Shaping a helical minibinder to a KH domain-containing protein

A tyrosine on one of the target's helices is the landmark of this binding site, offering both a ring to pack against and a hydroxyl for hydrogen bonding. The target is a KH domain-containing protein from Verrucomicrobiota, and the binder is a three-helix protein of 73 residues. All structures and binding effects here, however plausible, are computed and not measured.

Target sequence: MDAPEALREFLTYVVANLIDHPQQASIAIGHNANGVLVFRVQLAPEDVKHVLGKNGMTASSIRSLLSAAAEKHGVRVNLKIGAVREAAEGDDEGLEAEPIRDSEKASADC

Starting binder: SEEREAIVKFLEKFAEIYDKGELSEEGIKELEKLAEEVRKAMRKSGRYEAGKPFMEVAEYAIEKLRRKLEELQ

Backbone model:
């Protein structure tokens, strides 16, 4: 399994276990111009606090763990966590992130 | 759920060590214990294959902390 997929599966497992609305969640992966892997996690608004955790401690750990794993694979990463926008119900308002296909599930069958 | 609780406990302890700079043998042993509790929970839920990338990252991160502790001694 290559590094982006291993890191995405790590994030998928953790995020899926912290949120109540996995059907509204997505993880996008790409590279910026500097070759940094960018992970964009979008969540239902009510799930953002669950991923951030008390005083942001949970998100801090996720970032640190992701960075450690990236170092092991020799890549650089950036993690962005945000809510699905309420004003854009049913529409993407020109966001550049690519949709996540099936990364939020715990089951391999989907 | 039991799995979520185990993951949250691990993540909070990990952040506590990073944020407060309390790197100690006891802290690392507690992290190892919490990681094992996550592993047990994922086996009970039937998701241990999906959770293997998490366990690998967690184990690597703990190893890095242990190496850092040894460098301070």
């Amino acid at each position: 399994m290559d590094a982006p997929e291993a890191l995405r599966e790590f994030l998928t497992y953790v995020v899926a276990n912290l949120i109540d609305h996995p059907q509204q969640a997505s993880i996008a992966i790409g590279h910026n111009a500097n070759g940094v892997l960018v992970f964009r996690v979008q969540l239902a608004p009510e799930d953002v606090k669950h991923v951030l955790g008390k005083n942001g401690m949970t998100a801090s750990s996720i970032r640190s763990l992701l960075s450690a794993a990236a170092e092991k694979h020799g890549v650089r990463v950036n993690l962005k966590i945000g809510a699905v926008r309420e004003a854009a119900e049913g529409d993407d308002e020109g966001l550049e992130a690519e949709p996540i296909r099936d990364s939020e599930k715990a089951s391999a069958d989907c | 759920s039991e799995e979520r609780e185990a993951i949250v406990k691990f993540l909070e302890k990990f952040a506590e060590i990073y944020d407060k700079g309390e790197l100690s043998e006891e802290g690392i042993k507690e992290l190892e214990k919490l990681a094992e509790e996550v592993r047990k929970a994922m086996r009970k839920s039937g998701r241990y294959e999906a959770g293997k990338p998490f366990m690998e990252v967690a184990e690597y991160a703990i190893e890095k902390l242990r190496r850092k502790l040894e460098e301070l001694q």

That tyrosine, target Y13, initially meets binder E3 and I7 from helix 1, M42 from helix 2 and F54 from helix 3. Helix 1 also runs past target M57, S61 and L65, while helix 3 reaches target E71 and K72. Each step changes the running best and is compared with it. Changes always refer to the binder, and target residues are marked as such.

The first step, E3R+R4Y+F54Y, greatly underperforms in silico. In helix 1, R3 hydrogen bonds to target N17 instead of Y13, and Y4 gives up the arginine's backbone hydrogen bonds and its salt bridge to target D20. Y54 keeps its neighbours but brings a hydroxyl into a largely nonpolar patch. Any of these could be costly.

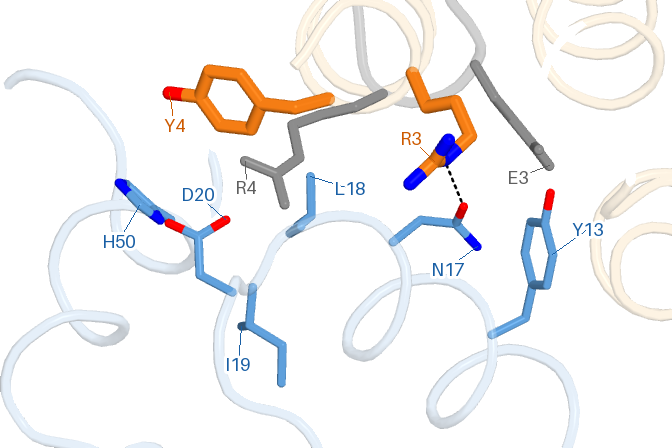
R4Y and E3R near target Y13, N17 and D20, with old side chains gray, new ones orange and target residues blue. The close-ups each come from a single predicted structure, whose polar contacts are dashed; only those that persist from model to model count as bonds in the text.

E12Q+P53L+A58N is predicted to be neutral. In helix 3, L53 trades contact with target F10 for A6, while Q12 and N58 only graze the target, as their predecessors do. The starting design stays.

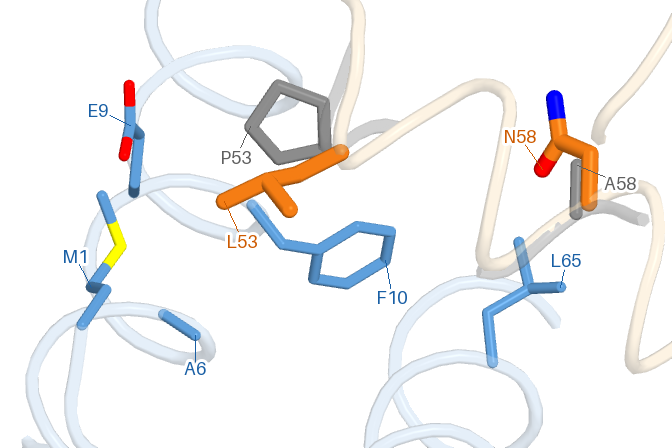
P53L and A58N with target A6, E9, F10 and L65.

With M42W+F54L+A61G, predicted affinity falls. W42 scarcely reaches target Y13, on which the methionine rests. L54 still meets target F10, Y13 and V14, though perhaps less fully than a ring, and G61 remains marginal.

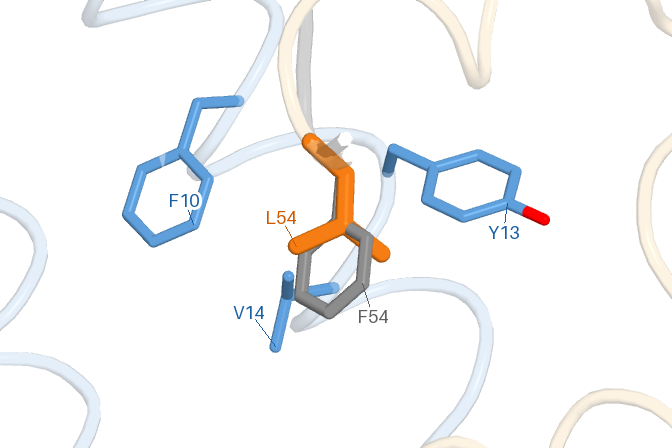
F54L beside target F10, Y13 and V14.

R4Q+F54L+V57I is expected to reduce affinity. Neutral Q4 keeps a hydrogen bond to the backbone of target N17 but loses the salt bridge to D20. L54 and I57 retain their partners, so any harm from them would presumably lie in the quality of the fit.

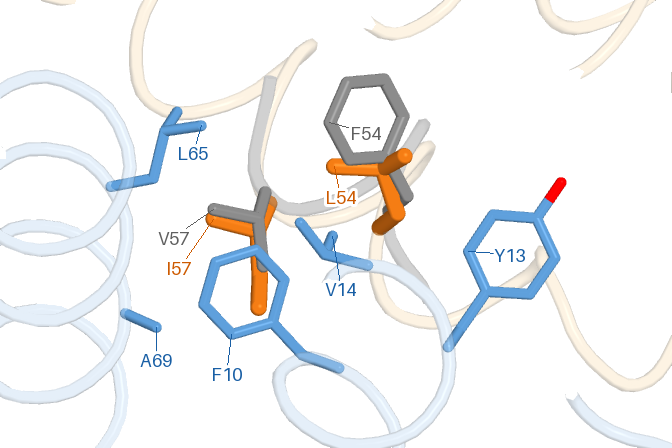
F54L and V57I with target F10, Y13, V14, L65 and A69.

The design carrying Y60M+A61K+K64W, all in helix 3, is predicted to bind more weakly. M60 loses contact with target K72, and W64 forfeits the salt bridge to target E71 without finding a steady partner. New packing of K61 on target L65 and A68 apparently does not compensate.

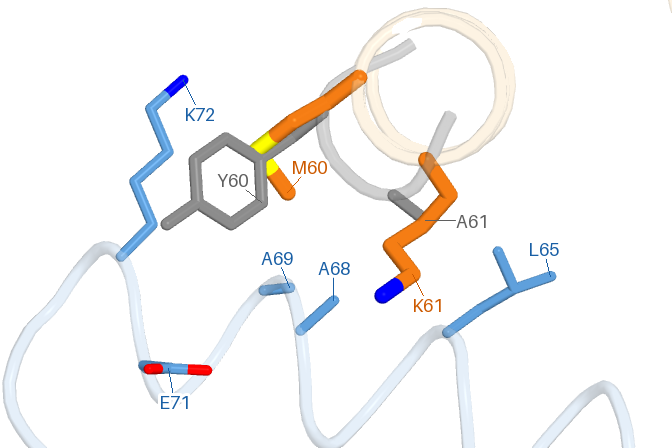
Y60M and A61K near target L65, A68 and K72.

E3T+P53L+A61V underperforms in silico. The shorter T3 loses the hydrogen bond to target Y13, L53 exchanges target E9 for A6, and V61 settles against target L65. Their separate effects are unresolved.

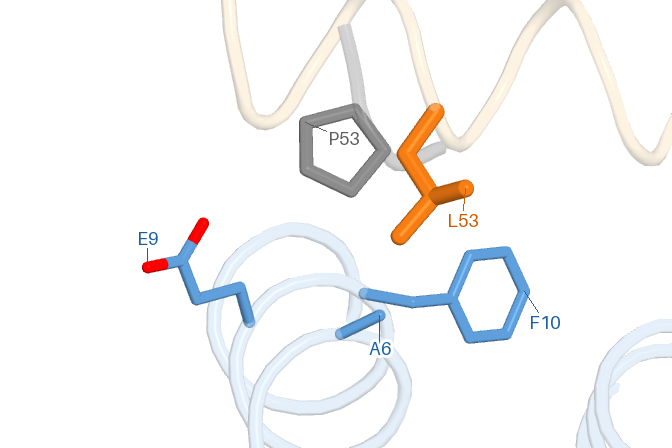
P53L beside target A6, E9 and F10.

E3D alone leaves predicted affinity about level and is not kept. The aspartate only brushes target Y13 and N17, and the hydrogen bond disappears. That bond therefore seems dispensable, and its loss is an unlikely explanation for the preceding step.

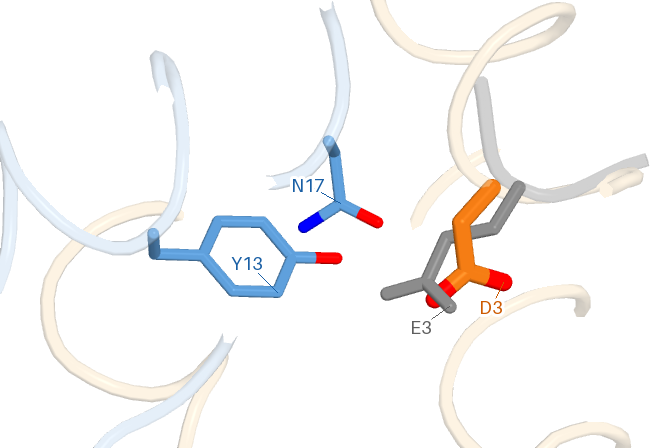
E3D near target Y13 and N17.

V57A is predicted to be beneficial and becomes the running best. The valine in helix 3 touches target F10, L65 and A69, whereas alanine touches only F10. The contacts do not explain the gain. Alanine favors helices more than a β-branched residue does, and it may also relieve crowding; either reading fits the earlier loss with the set containing V57I.

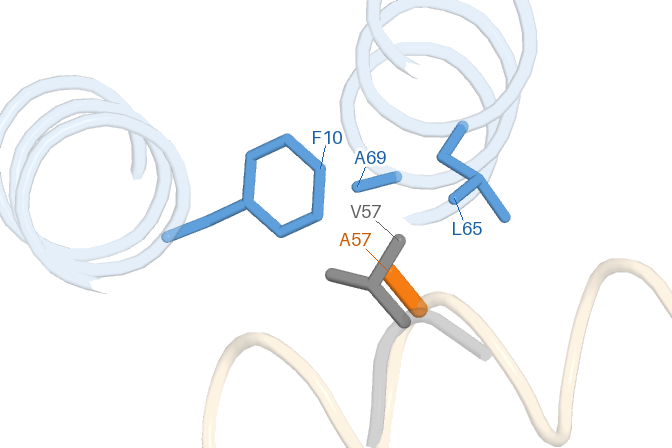
V57A with target F10, L65 and A69.

Predicted affinity falls sharply with F14M+F54W+K64H. M14 holds target L65 but lets go of S61 and S64, and H64 loses the salt bridge to target E71. The bulkier W54 extends to target L65, possibly overfilling its space.

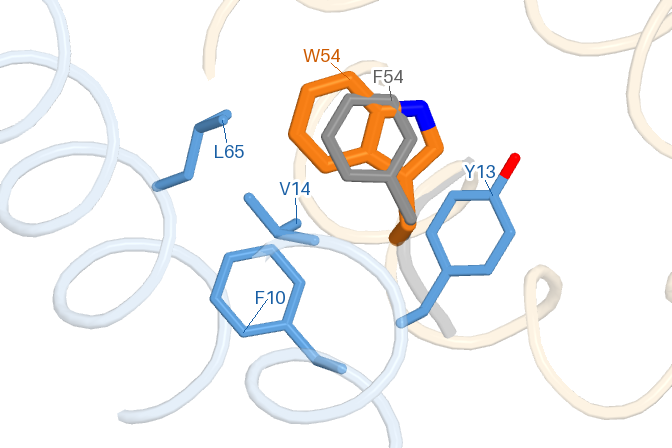
F54W among target F10, Y13, V14 and L65.

K20G, in helix 1, is predicted to make little difference and is set aside. Neither residue has a lasting contact with the target.

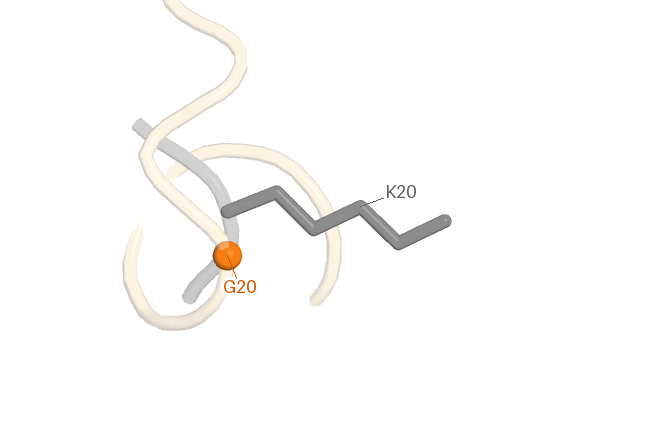
K20G, with no target residue close enough to be drawn.

R47F+F54V+Y60D is predicted to be strongly deleterious, and the binder shifts on the target. F47 lies on target Y13, in place of the arginine's contact with A106, and D60 forms a salt bridge with target K72. The small V54 retains target F10 but loses Y13 and V14, which may deprive the interface of an anchor.

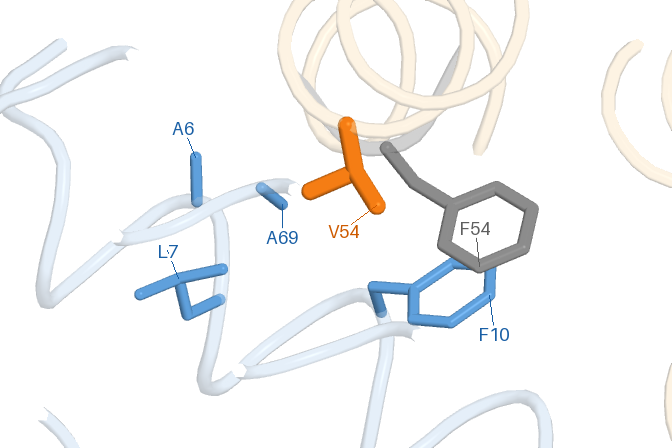
F54V with target A6, L7, F10 and A69, the old binder laid onto the new pose.

R4Y+F14M+D19Q, all in helix 1, is expected to reduce affinity. Y4 touches target L18 without the arginine's polar bonds, M14 again keeps only target L65, and Q19 loses the aspartate's hydrogen bond to target S60. Each gives something up, so the blame cannot be placed on one.

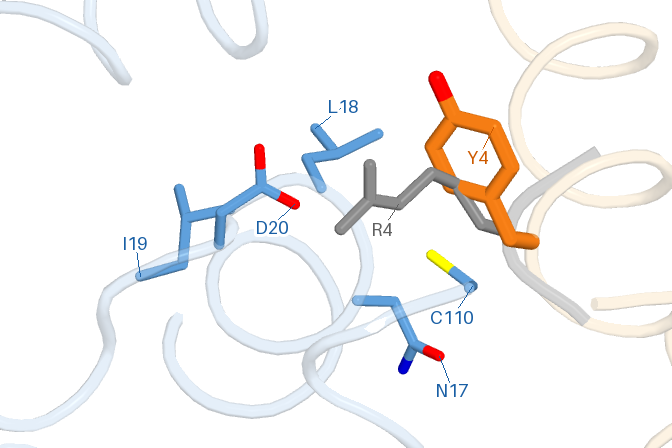
R4Y near target N17, L18, I19 and D20.

Predicted affinity holds steady with K52R, which is not adopted. This helix 3 position keeps its charge and engages the target with neither side chain.

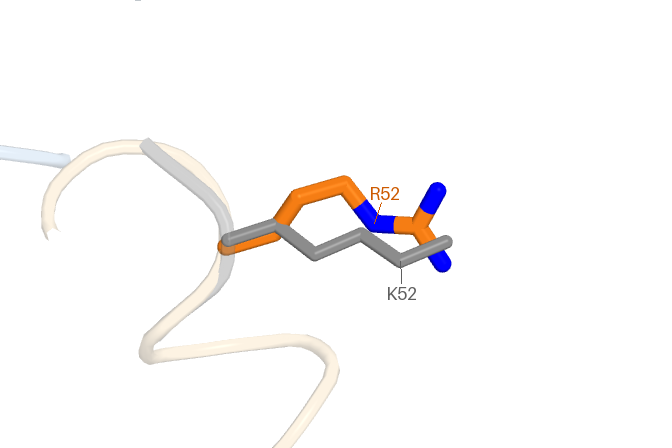
K52R, with no target residue near enough to be shown.

Y48E+Y60D+K64V outperforms the running best in silico and replaces it. D60 forms a salt bridge with target K72 and a hydrogen bond to H73, while V64 packs on K72 instead of pairing with E71. E48 makes no steady contact. Adding an acid and removing a lysine plausibly suits the target's positive charge here, although no change is tested alone. Elsewhere, binder L11 gains target I62 and L65, and binder R4 loses its salt bridge. Y60D also belongs to an earlier, much poorer design, so its companions evidently matter.

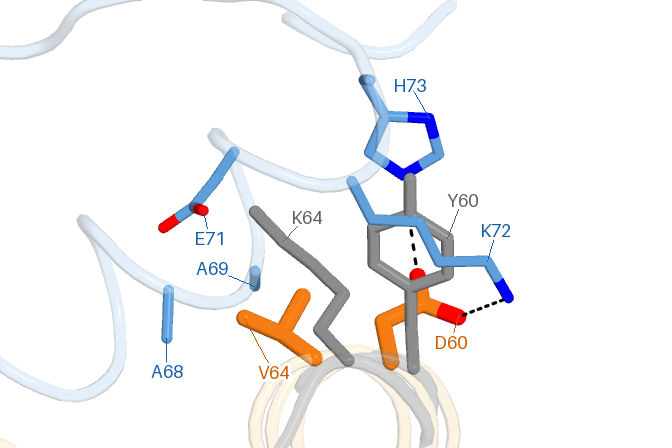
Y60D and K64V with target E71, K72 and H73, the old binder laid onto the new pose.

M42I is predicted to be neutral and is left out. Isoleucine rests on target Y13 as methionine does, suggesting that either aliphatic side chain serves in helix 2.

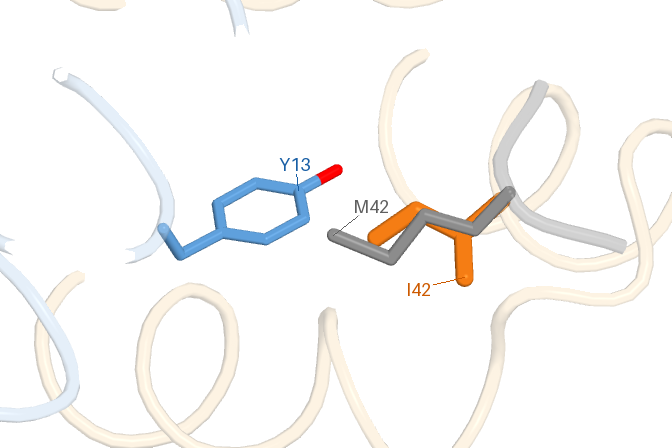
M42I against target Y13.

E12F+K52R+A61G is expected to enhance affinity and is carried forward. In helix 1, F12 packs on target M57, T58 and S61, which the glutamate hardly reaches, and G61 withdraws from target L65 and A68. A ring covering the methionine is the likeliest source of the gain, since R52 makes no steady contact and was neutral alone. A contribution from G61 cannot be excluded.

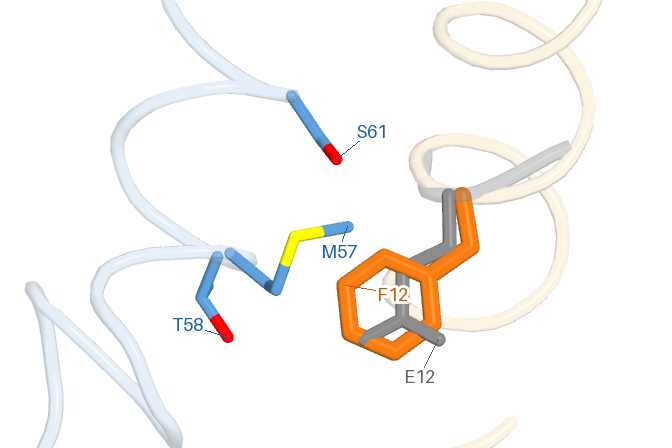
E12F with target M57, T58 and S61.

The best design overall is thus E12F+Y48E+K52R+V57A+Y60D+A61G+K64V, predicted to bind far more tightly than the start, with a confidently modelled interface.

Final binder: SEEREAIVKFLFKFAEIYDKGELSEEGIKELEKLAEEVRKAMRKSGREEAGRPFMEAAEDGIEVLRRKLEELQ

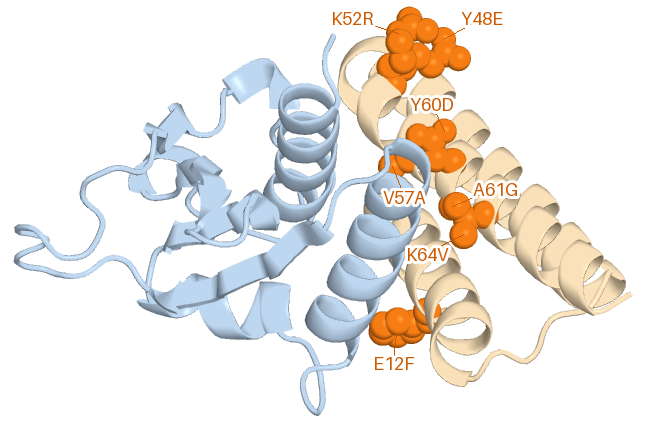
The final complex, with the target pale blue, the binder pale orange and side chains that differ from the start as orange spheres.

The predictions favor a binder with a nonpolar centre and complementary charges at its edge. Binder F54 covers target F10, Y13 and V14, while binder L11 and F14 pack around target L65 and binder I7 and M42 meet target Y13. Every design that replaces F54, F14 or R4 does worse, though always with other changes present, so these are best retained. R4 supplies a hydrogen bond to the backbone of target N17.

Binder position 57 prefers alanine to valine, the only gain isolated by a single change. With less certainty, the predictions favor an aromatic ring at position 12 over target M57, and aspartate at 60 with valine at 64 beside target K72 and H73. In the final model, binder E63 also pairs with target K72, and binder K68 with target E71. Positions 3, 20, 42 and 52 tolerate the changes tested there singly. The things to avoid appear to be resizing or adding polarity to the ring at 54, adding bulk at 57, and giving up the polar reach of R4.